# An antibody against a DUF3081 family protein, one change at a time

The target is a DUF3081 family protein from Marinobacterium, and the binder is an antibody Fv, a heavy-chain and a light-chain variable domain, each numbered sequentially from its first residue.

Target sequence: MEHRFSVVSALKAFNRITQRGEKGAEGHVLDGVTARAEYDGYTVSMTDGRVTLYIYFHNKYKFDFERSADLDRFMETLERLSE

Starting design: VH: EVQLVESGGGLIQPGGSLRLSCVVSGFTLSKYLMSWIRQAPGKGLEWVSVILTDGETDYADSVKGRFTISRDSSQNTLYLQMNSLRAEDTAVYYCARFTFSDSAWGQGTLVTVSS VL: DIQMTQSPSPLSASVGDRVTITCQASQDILSFLNWYQQKPGKAPKLLIHDAHRLQAGVPSRFSGSGSGTDFTFTISSLQPEDIATYYCQQYLSIPRTFGGGTKVEIK

Here is the predicted structure of the unmutated complex.
């Protein structure tokens, strides 16, 4: 089942990772996803090492990935973390 | 040590203009989200304006078209140009740096708009 | 914009009392909530971020809890130096809007 991407849902996953994940040098890690709050005060990022999602202000976002299959797997992981 | 110092407040007639300055030290201004927050006497805190690291700006509806936030990175100074001032703009104006886990504020500068 | 509603305002209490302040968001803000203390003539001071995380140097009598839309700030035993106005602020989205404030006074 395809889900529409939602900045709100992605921020739920970010919040879950920072609340329940292990703190490391790169940020908090949960289920293979690393969550970081950037120094600028409004950008957050989440990465599984193959896909990186950046969330900015005004619901702006950017995915960095090479393969659509990697993106699909990443999105499935984020969906589970947002529940 | 992070410091923010506002200046430029004072008494002005309605319809007048003022430019507030906020000189920062201990960090590079352009690398952070910077905000102006105001507080009318005896009232709560009200967001006024923000400037992002890429220079994008936003404003409260009550000040749109009258106020302009800007910065001069070479002087580590944030500005608020306030035009067409009204009595309801009377407040202490703070500059602030917000991160996800911290905030840094100046001491504030008083703007009084009165006949 | 996300609207933040605080109660009570004002609040009168005695030294040693447990003080509770609530903050309600107009929509789900997860745990992206700050609590500030402001004394007369001073800038606000951040006490708590992420709804429950105390800033360094903040006494342990201060605490915060909640998630979603309903948040609570507690002073377990009010001290004379805690007389101030307290504000919540959401930081899920820009602008980072504030609650209306709760002035804590001594009976």
């Amino acid at each position: 089942m395809e889900h529409r991407f939602s900045v709100v849902s992605a921020l739920k996953a970010f919040n879950r990772i920072t609340q329940r994940g292990e703190k490391g040098a790169e940020g908090h890690v949960l289920d293979g996803v690393t969550a970081r709050a950037e120094y600028d005060g409004y950008t957050v990022s989440m990465t599984d090492g193959r896909v990186t999602l950046y969330i900015y202000f005004h619901n702006k976002y950017k995915f960095d990935f090479e393969r659509s299959a990697d993106l699909d797997r990443f999105m499935e992981t984020l969906e589970r973390l947002s529940e | 040590e992070v410091q923010l110092v506002e200046s430029g407040g004072g008494l002005i007639q309605p319809g007048g203009s003022l430019r507030l300055s906020c000189v920062v030290s201990g960090f590079t201004l352009s690398k952070y989200l910077m905000s102006w927050i105001r507080q009318a006497p005896g009232k709560g805190l009200e967001w006024v304006s923000v400037i992002l690291t890429d220079g994008e700006t936003d404003y409260a509806d009550s000040v749109k078209g009258r106020f302009t936030i800007s910065r001069d990175s070479s002087q580590n100074t944030l500005y608020l140009q306030m035009n067409s001032l009204r009595a309801e703009d009377t407040a202490v104006y703070y500059c602030a740096r917000f991160t996800f886990s911290d905030s840094a504020w100046g001491q504030g500068t008083l703007v009084t708009v009165s006949s | 914009d996300i609207q933040m509603t605080q109660s009570p305002s004002p609040l009168s209490a005695s030294v040693g009392d447990r003080v509770t302040i609530t903050c309600q968001a107009s929509q789900d803000i997860l745990s992206f909530l700050n609590w500030y203390q402001q004394k007369p003539g001073k800038a606000p001071k951040l006490l708590i971020h992420d709804a429950h995380r105390l800033q360094a140097g903040v006494p342990s009598r201060f605490s915060g809890s909640g998630s979603g839309t309903d948040f609570t700030f507690t002073i377990s035993s009010l001290q004379p130096e805690d007389i101030a106005t307290y504000y919540c602020q959401q930081y899920l989205s820009i602008p980072r809007t504030f609650g209306g404030g709760t002035k804590v006074e001594i009976k």

Every structure and every binding outcome below is a computed prediction; none has been measured in a laboratory.

## Heavy-chain threonine 53 to glutamate, with phenylalanine 98 to tryptophan

Q: Heavy-chain Thr53, in the second heavy-chain loop, hydrogen-bonds to target Tyr42 through both its backbone and its side chain, and rests against that ring. Heavy-chain Phe98, in the third loop, only grazes target Asp40 and Gly41. Does changing threonine 53 to glutamate and phenylalanine 98 to tryptophan make the binder stick better to the target?

A: No, the pair is predicted to make binding much worse. The model cannot place either new side chain reliably, so there are no new contacts to read. Glutamate brings a negative charge to a region that already holds the target's Asp40, which may be part of the trouble, but the two changes came together and neither can be blamed alone. The working design is still the starting one.

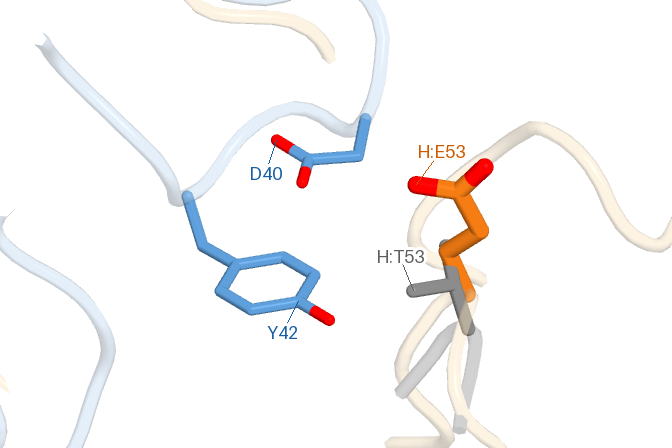
Heavy-chain threonine 53 (gray) and its glutamate replacement (orange), laid onto the earlier design's pose, with target Asp40 and Tyr42 in blue. Each close-up shows one of several predicted models, with close polar atoms joined by dashes; the text follows the consensus of the predictions, so the two can differ.

## Heavy-chain tyrosine 32 to valine

Q: Heavy-chain Tyr32, in the first heavy-chain loop, lays its ring against target Tyr39. Does the candidate with tyrosine 32 changed to valine lose affinity for the target?

A: No, it is predicted to gain affinity. The smaller valine still packs against Tyr39 and also reaches target Asp40, while the neighboring heavy-chain Lys31 now leans on Tyr39 too. One cautious reading is that a less bulky residue at 32 gives its neighbor room. Valine 32 is carried forward into the working design.

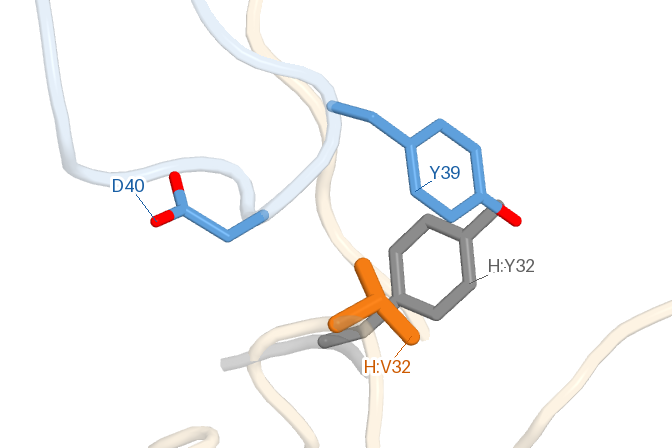
Heavy-chain tyrosine 32 to valine, shown with target Tyr39 and Asp40.

## Light-chain serine 31 to glycine

Q: Light-chain Ser31, in the first light-chain loop, hydrogen-bonds to two residues on a target helix, Asn15 and Gln19. Is the candidate with serine 31 changed to glycine a stronger binder?

A: No, it is predicted to be a weaker one. Glycine keeps only a backbone hydrogen bond to Asn15, and the link to Gln19 is gone. Elsewhere, heavy-chain Glu56 picks up a hydrogen bond to target His58 and light-chain Phe32 settles against Asn15, but heavy-chain Lys31 leaves Tyr39. Glycine has no side chain to offer polar partners, which probably explains much of the loss. The working design keeps serine.

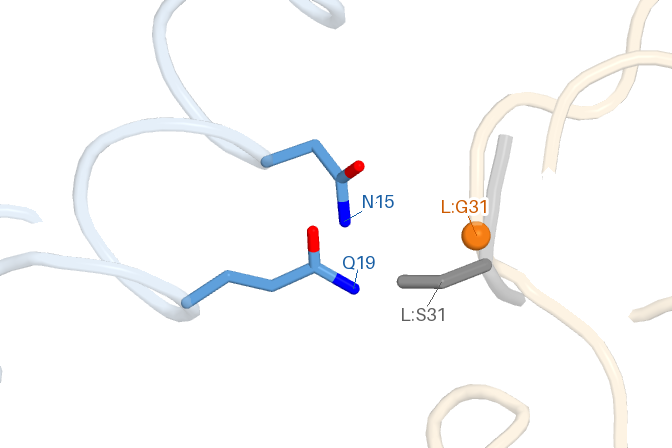
Light-chain serine 31 to glycine, shown with target Asn15 and Gln19.

## Heavy-chain arginine 97 to valine

Q: Heavy-chain Arg97, at the start of the third heavy-chain loop, hydrogen-bonds to target Tyr39. Does changing arginine 97 to valine make the binder stick better?

A: No, binding is predicted to become much worse. Valine finds no lasting partner on the target, and light-chain Ile94 also loses its packing against target Tyr42. A valine side chain cannot form hydrogen bonds, so the link to Tyr39 has no replacement; that is the likeliest reason for the drop. Arginine stays in the working design.

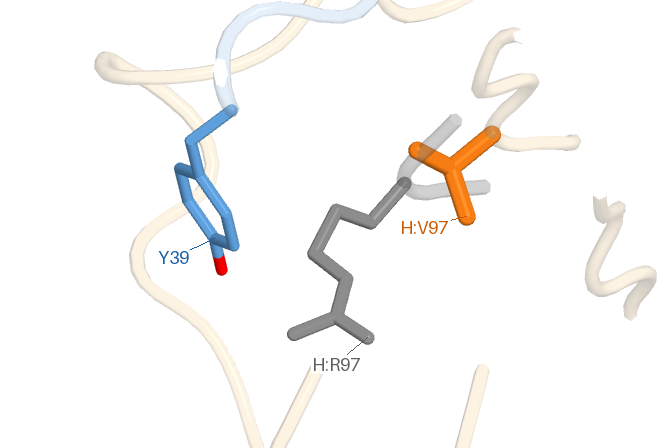
Heavy-chain arginine 97 to valine, shown with target Tyr39.

## Heavy-chain phenylalanine 100 to asparagine

Q: Heavy-chain Phe100, in the third heavy-chain loop, has the broadest packing of any residue here: it lies against target Ala37, Gly41, Tyr42, Thr43 and Val44. Does the candidate with phenylalanine 100 changed to asparagine lose affinity?

A: Yes, affinity is predicted to be lost. Asparagine's side chain hydrogen-bonds to the backbone of Ala37 and packs there, but contact with the other four residues disappears. Around it, heavy-chain Glu56 gains a hydrogen bond to target His58 yet stops packing on target Phe57, and the Lys31 and Val32 contacts with Tyr39 and Asp40, respectively, are lost. One new polar bond seems a poor exchange for a large greasy surface. The working design keeps phenylalanine.

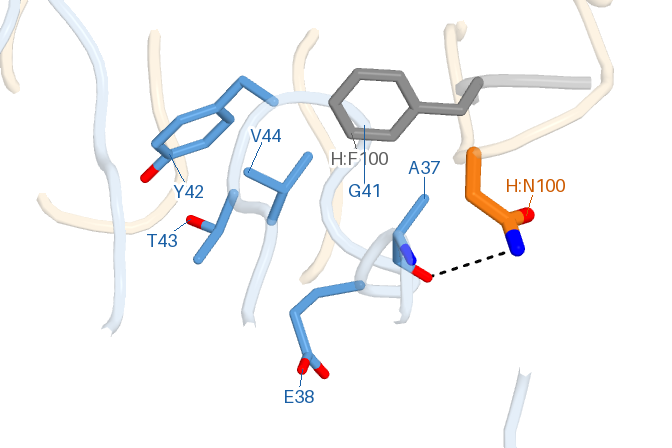
Heavy-chain phenylalanine 100 to asparagine, shown with target Ala37, Glu38, Gly41, Tyr42, Thr43 and Val44.

## Heavy-chain phenylalanine 98 to leucine, with light-chain serine 31 to threonine

Q: Heavy-chain Phe98 still does no more than graze target Asp40 and Gly41. Light-chain Ser31 holds its hydrogen bonds to target Asn15 and Gln19. Is the candidate with phenylalanine 98 changed to leucine and serine 31 changed to threonine a stronger binder?

A: Yes, it is predicted to be stronger. Leucine 98 makes only a faint contact with Gly41. Threonine 31 keeps both hydrogen bonds and adds packing against Gln19, in keeping with its extra methyl group. Light-chain Ile94 loses its contact with target Tyr42, so not everything improves. Since the changes arrived as a pair, the gain cannot be assigned to either. Both are carried forward.

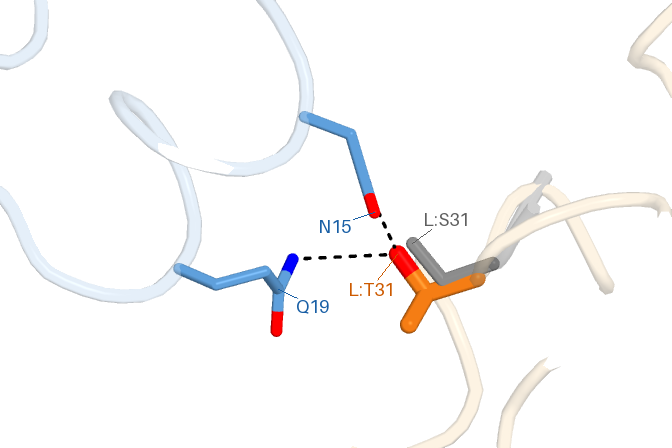
Light-chain serine 31 to threonine, shown with target Asn15 and Gln19.

## Heavy-chain leucine 52 to serine

Q: Heavy-chain Leu52, in the second heavy-chain loop, packs against two target rings, Tyr42 and Phe57. Does changing leucine 52 to serine make the binder stick better?

A: Yes, it is predicted to improve binding. Serine, though smaller and polar, still touches both Tyr42 and Phe57, and nearby heavy-chain Asp58 now hydrogen-bonds to target His58. The likely reason is size: a compact residue at 52 may let the surrounding loop sit better. Serine 52 joins the working design.

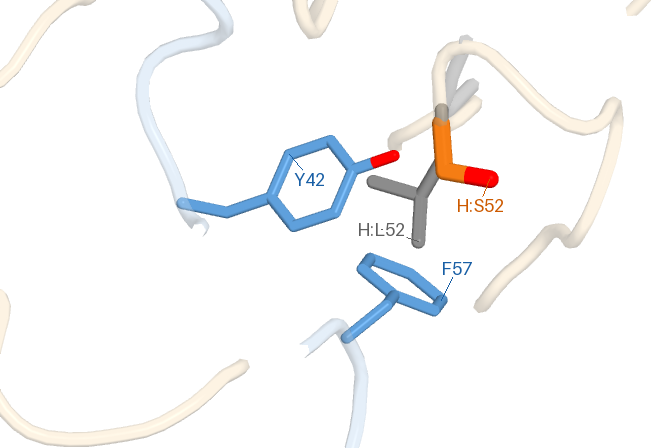
Heavy-chain leucine 52 to serine, shown with target Tyr42 and Phe57.

## Light-chain leucine 92 to asparagine

Q: Light-chain Leu92, in the third light-chain loop, makes slight contact with target Leu11. Does the candidate with leucine 92 changed to asparagine lose affinity?

A: Yes, a loss of affinity is predicted. Asparagine keeps no steady contact with the target. Its polar side chain is a poorer match for the greasy Leu11 than leucine was, which may account for the result, although the original contact was small. The working design keeps leucine.

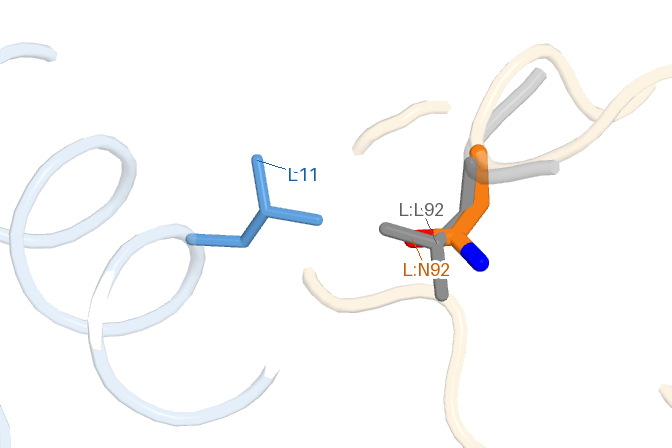
Light-chain leucine 92 to asparagine, shown with target Leu11.

## Heavy-chain phenylalanine 100 to valine

Q: Heavy-chain Phe100 still spreads over target Ala37, Gly41, Tyr42, Thr43 and Val44. Valine is greasy as well, but much smaller. Is the candidate with phenylalanine 100 changed to valine a stronger binder?

A: No, it is predicted to be weaker. Valine packs on Ala37 alone and gives up the other four residues. Asparagine at this position also kept only Ala37, so the shared shortfall is probably reach: neither side chain covers the area that the phenylalanine ring does. Phenylalanine stays.

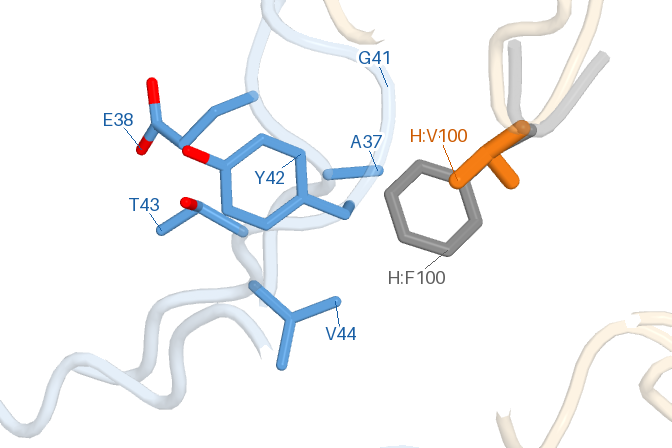
Heavy-chain phenylalanine 100 to valine, shown with target Ala37, Glu38, Gly41, Tyr42, Thr43 and Val44.

## Heavy-chain serine 52 to tyrosine

Q: Heavy-chain Ser52 now sits against target Tyr42 and Phe57. Does changing serine 52 to tyrosine, which adds a large ring beside those two, make the binder stick better?

A: No, it is predicted to make binding much worse. Tyrosine packs on Tyr42 and His58 but no longer on Phe57. Its neighbors suffer as well: heavy-chain Leu33 and Val50 both lose Phe57, and heavy-chain Thr53 loses its backbone hydrogen bond to Tyr42. The bulk of tyrosine probably disturbs a closely packed area. Serine remains in the working design.

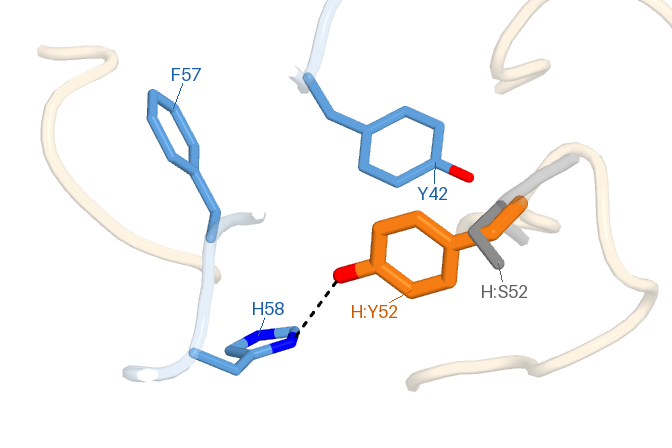
Heavy-chain serine 52 to tyrosine, shown with target Tyr42, Phe57 and His58.

## Light-chain phenylalanine 32 to leucine

Q: Light-chain Phe32, in the first light-chain loop, packs against target Phe14, ring near ring. Does the candidate with phenylalanine 32 changed to leucine lose affinity?

A: Yes, a large loss of affinity is predicted. Leucine drops Phe14 and has only a faint contact with target Asn15. Leucine is greasy but has no aromatic ring, and that is a plausible reason it fails to hold on to Phe14. The working design keeps phenylalanine.

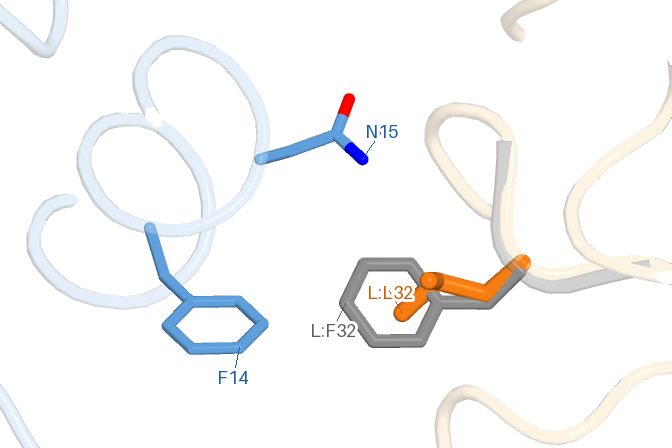
Light-chain phenylalanine 32 to leucine, shown with target Phe14 and Asn15.

## Light-chain threonine 31 to serine, with histidine 52 to asparagine

Q: Light-chain Thr31 hydrogen-bonds to target Asn15 and Gln19 and packs on Gln19. Light-chain His52, in the second light-chain loop, hydrogen-bonds to Gln19 as well. Is the candidate with threonine 31 changed to serine and histidine 52 changed to asparagine a stronger binder?

A: No, it is predicted to be a weaker binder. Yet serine keeps all of threonine's listed contacts, asparagine keeps the bond to Gln19, and light-chain Asp50 even adds a backbone hydrogen bond to Gln19. The contacts do not explain the loss, and the pairing hides which change matters. Threonine and histidine both stay.

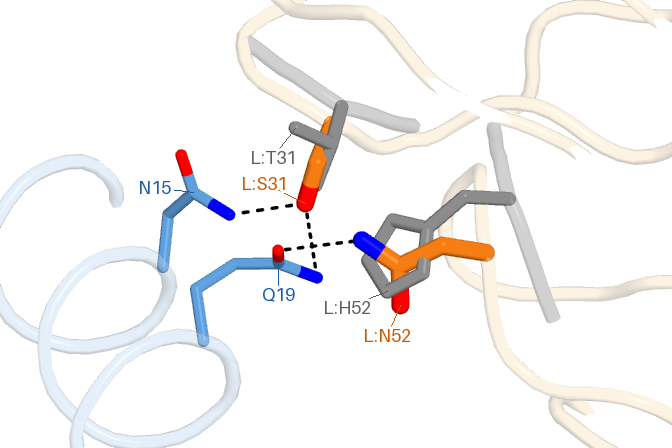
Light-chain threonine 31 to serine and histidine 52 to asparagine, shown with target Asn15 and Gln19.

## Heavy-chain leucine 98 to aspartate

Q: Heavy-chain Leu98 has only a faint contact with target Gly41. Does changing leucine 98 to aspartate make the binder stick better?

A: No, binding is predicted to get worse. Aspartate grazes Asp40 and Gly41 without a firm hold on either. Placing a negative charge near the target's own negatively charged Asp40 is a likely drawback. The working design keeps leucine.

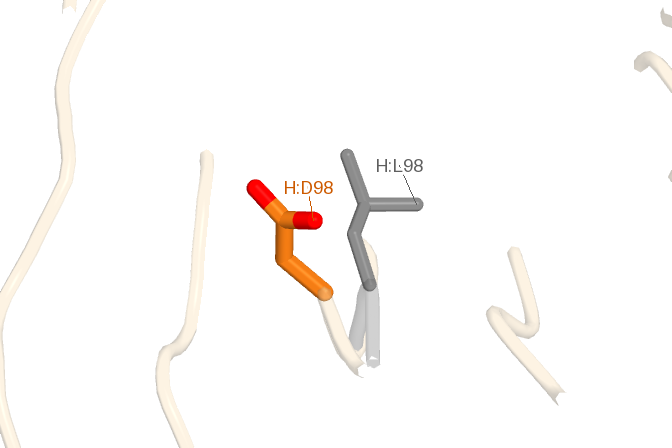
Heavy-chain leucine 98 to aspartate, with no target residue close enough to be drawn.

## Heavy-chain aspartate 58 to serine, with threonine 99 to phenylalanine

Q: Heavy-chain Asp58, in the second heavy-chain loop, hydrogen-bonds to target His58 and packs on it. Heavy-chain Thr99, in the third loop, lightly touches target Tyr39 and Gly41. Does the candidate with aspartate 58 changed to serine and threonine 99 changed to phenylalanine lose affinity?

A: Yes, much affinity is predicted to be lost. Serine 58 scarcely meets His58. Phenylalanine 99 does gain packing on Tyr39, Asp40 and Gly41, but heavy-chain Val32 loses Tyr39 and heavy-chain Thr53 loses its backbone hydrogen bond to Tyr42. The added ring may be crowding its neighbors, though the two changes cannot be separated. Aspartate and threonine stay.

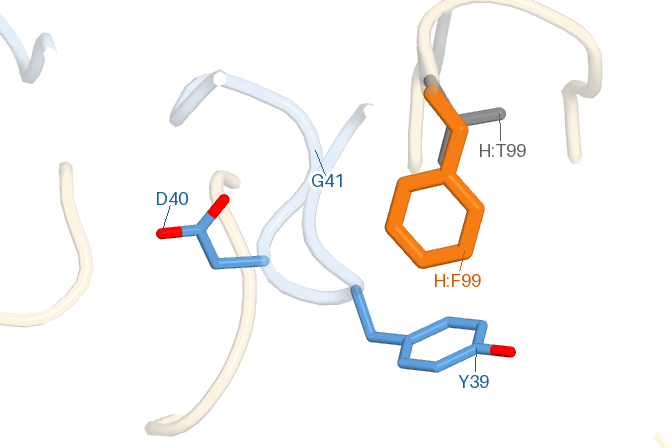
Heavy-chain threonine 99 to phenylalanine, shown with target Tyr39, Asp40 and Gly41.

## Light-chain phenylalanine 32 to tyrosine

Q: Light-chain Phe32 rests on target Phe14. Tyrosine would keep the ring and add a hydroxyl group. Is the candidate with phenylalanine 32 changed to tyrosine a stronger binder?

A: No, it is predicted to be weaker, though the drop is less severe than with leucine. Tyrosine packs on Asn15 instead of Phe14. The added polar group may favor that shift away from a greasy partner. Phenylalanine remains in place.

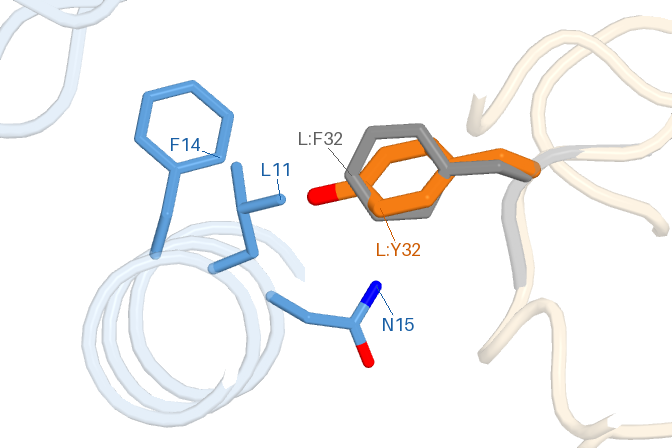
Light-chain phenylalanine 32 to tyrosine, shown with target Leu11, Phe14 and Asn15.

## Light-chain threonine 31 to asparagine, with arginine 53 to histidine

Q: Light-chain Thr31 has its hydrogen bonds to target Asn15 and Gln19 and its packing on Gln19. Light-chain Arg53, in the second light-chain loop, hydrogen-bonds through its side chain to the backbone of target Thr18. Does changing threonine 31 to asparagine and arginine 53 to histidine make the binder stick better?

A: No, the pair is predicted to make binding much worse. Asparagine 31 has only weak contact with Asn15 and Gln19, and histidine 53 has no steady contact at all. Light-chain Ile94 gains packing on target His58, which evidently does not compensate. The lost hydrogen bonds at both positions fit the outcome, but their shares cannot be divided. The working design is unchanged.

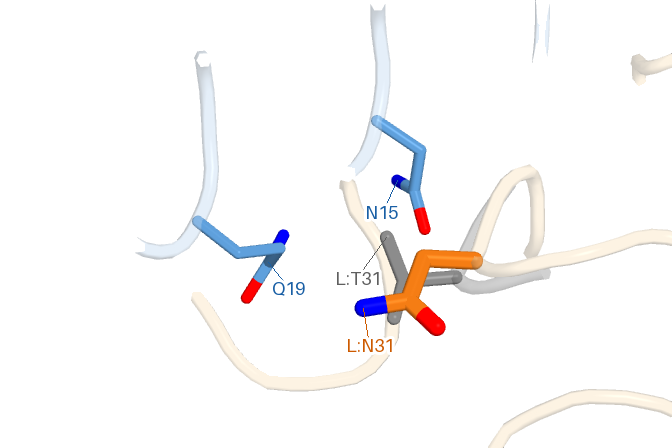
Light-chain threonine 31 to asparagine, shown with target Asn15 and Gln19.

## Light-chain threonine 31 to leucine

Q: Light-chain Thr31 combines hydrogen bonds to target Asn15 and Gln19 with packing on Gln19. Does the candidate with threonine 31 changed to leucine lose affinity?

A: Yes, affinity is predicted to be lost. Leucine packs on both Asn15 and Gln19, but only its backbone hydrogen-bonds, and only to Asn15. Light-chain Phe32 gains target Leu11 and Ile94 gains His58, while light-chain Leu30 loses Asn15. A greasy side chain cannot answer the polar Gln19 with a hydrogen bond, the probable weakness here. Threonine stays.

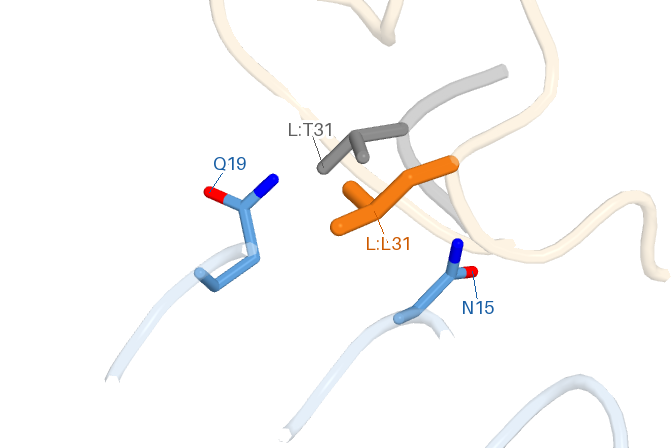
Light-chain threonine 31 to leucine, shown with target Asn15 and Gln19.

## Heavy-chain valine 32 to tyrosine

Q: Heavy-chain Val32 packs on target Tyr39. Is the candidate with valine 32 changed back to tyrosine a stronger binder, now that the residues around it differ from those of the starting design?

A: No, it is predicted to bind about as well. Tyrosine touches both Tyr39 and Asp40, but the additional contact brings no predicted gain. The contacts do not show why valine's earlier advantage has faded; the other changes made since may matter. The working design keeps valine.

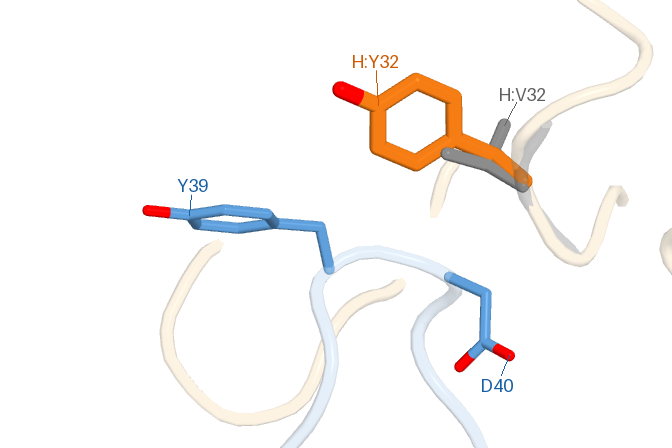
Heavy-chain valine 32 to tyrosine, shown with target Tyr39 and Asp40.

## The overall best design

The best design overall is the working design as it has stood since heavy-chain serine 52 came in. It differs from the start by heavy-chain valine 32, serine 52 and leucine 98, and light-chain threonine 31. It is predicted to bind far more strongly than the starting design, with a confidently modelled interface.

Final design: VH: EVQLVESGGGLIQPGGSLRLSCVVSGFTLSKVLMSWIRQAPGKGLEWVSVISTDGETDYADSVKGRFTISRDSSQNTLYLQMNSLRAEDTAVYYCARLTFSDSAWGQGTLVTVSS VL: DIQMTQSPSPLSASVGDRVTITCQASQDILTFLNWYQQKPGKAPKLLIHDAHRLQAGVPSRFSGSGSGTDFTFTISSLQPEDIATYYCQQYLSIPRTFGGGTKVEIK

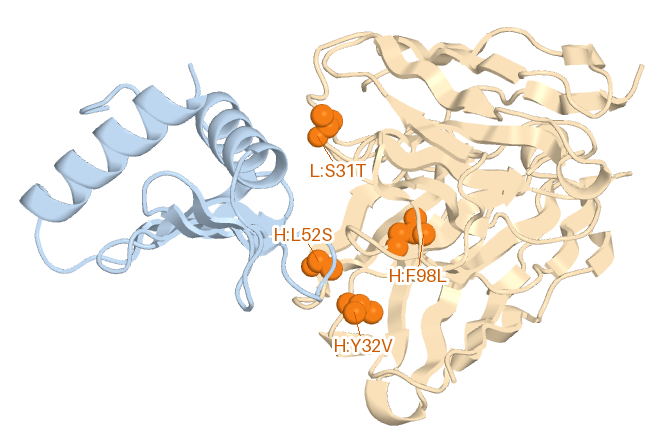
The whole final complex, with the target in pale blue, the binder in pale orange, and the side chains that differ from the start as orange spheres.

## What this target wants from a binder

The predictions favor a large aromatic side chain at heavy-chain 100, covering the target from Ala37 to Val44. Both smaller replacements shrink that contact to Ala37. Heavy-chain 97 calls for a side chain that can hydrogen-bond to Tyr39, as arginine does and valine cannot.

Beside Tyr42 and Phe57, heavy-chain 52 favors a small residue: serine is predicted to beat leucine, and tyrosine does badly. Heavy-chain 32 is more forgiving, since valine and tyrosine come out level in the later design. At heavy-chain 98, aspartate is disfavored near Asp40, while leucine's benefit is unproven because it arrived with another change.

On the target's helix, light-chain 32 favors phenylalanine against Phe14; losing the ring costs more than adding a hydroxyl. Light-chain 31 favors a short side chain that can hydrogen-bond to Asn15 and Gln19. Glycine and leucine fall short, threonine is the choice carried forward, and its edge over serine was never tested alone. Light-chain 92 favors leucine over asparagine near Leu11.

Some advice stays tentative. Keeping heavy-chain Thr53 and Asp58, and light-chain His52 and Arg53, agrees with the predictions, but each was changed only alongside another residue. Above all, the predictions advise against trading a broad greasy contact for a single polar bond, adding bulk where neighbors are already packed, and placing negative charge near Asp40.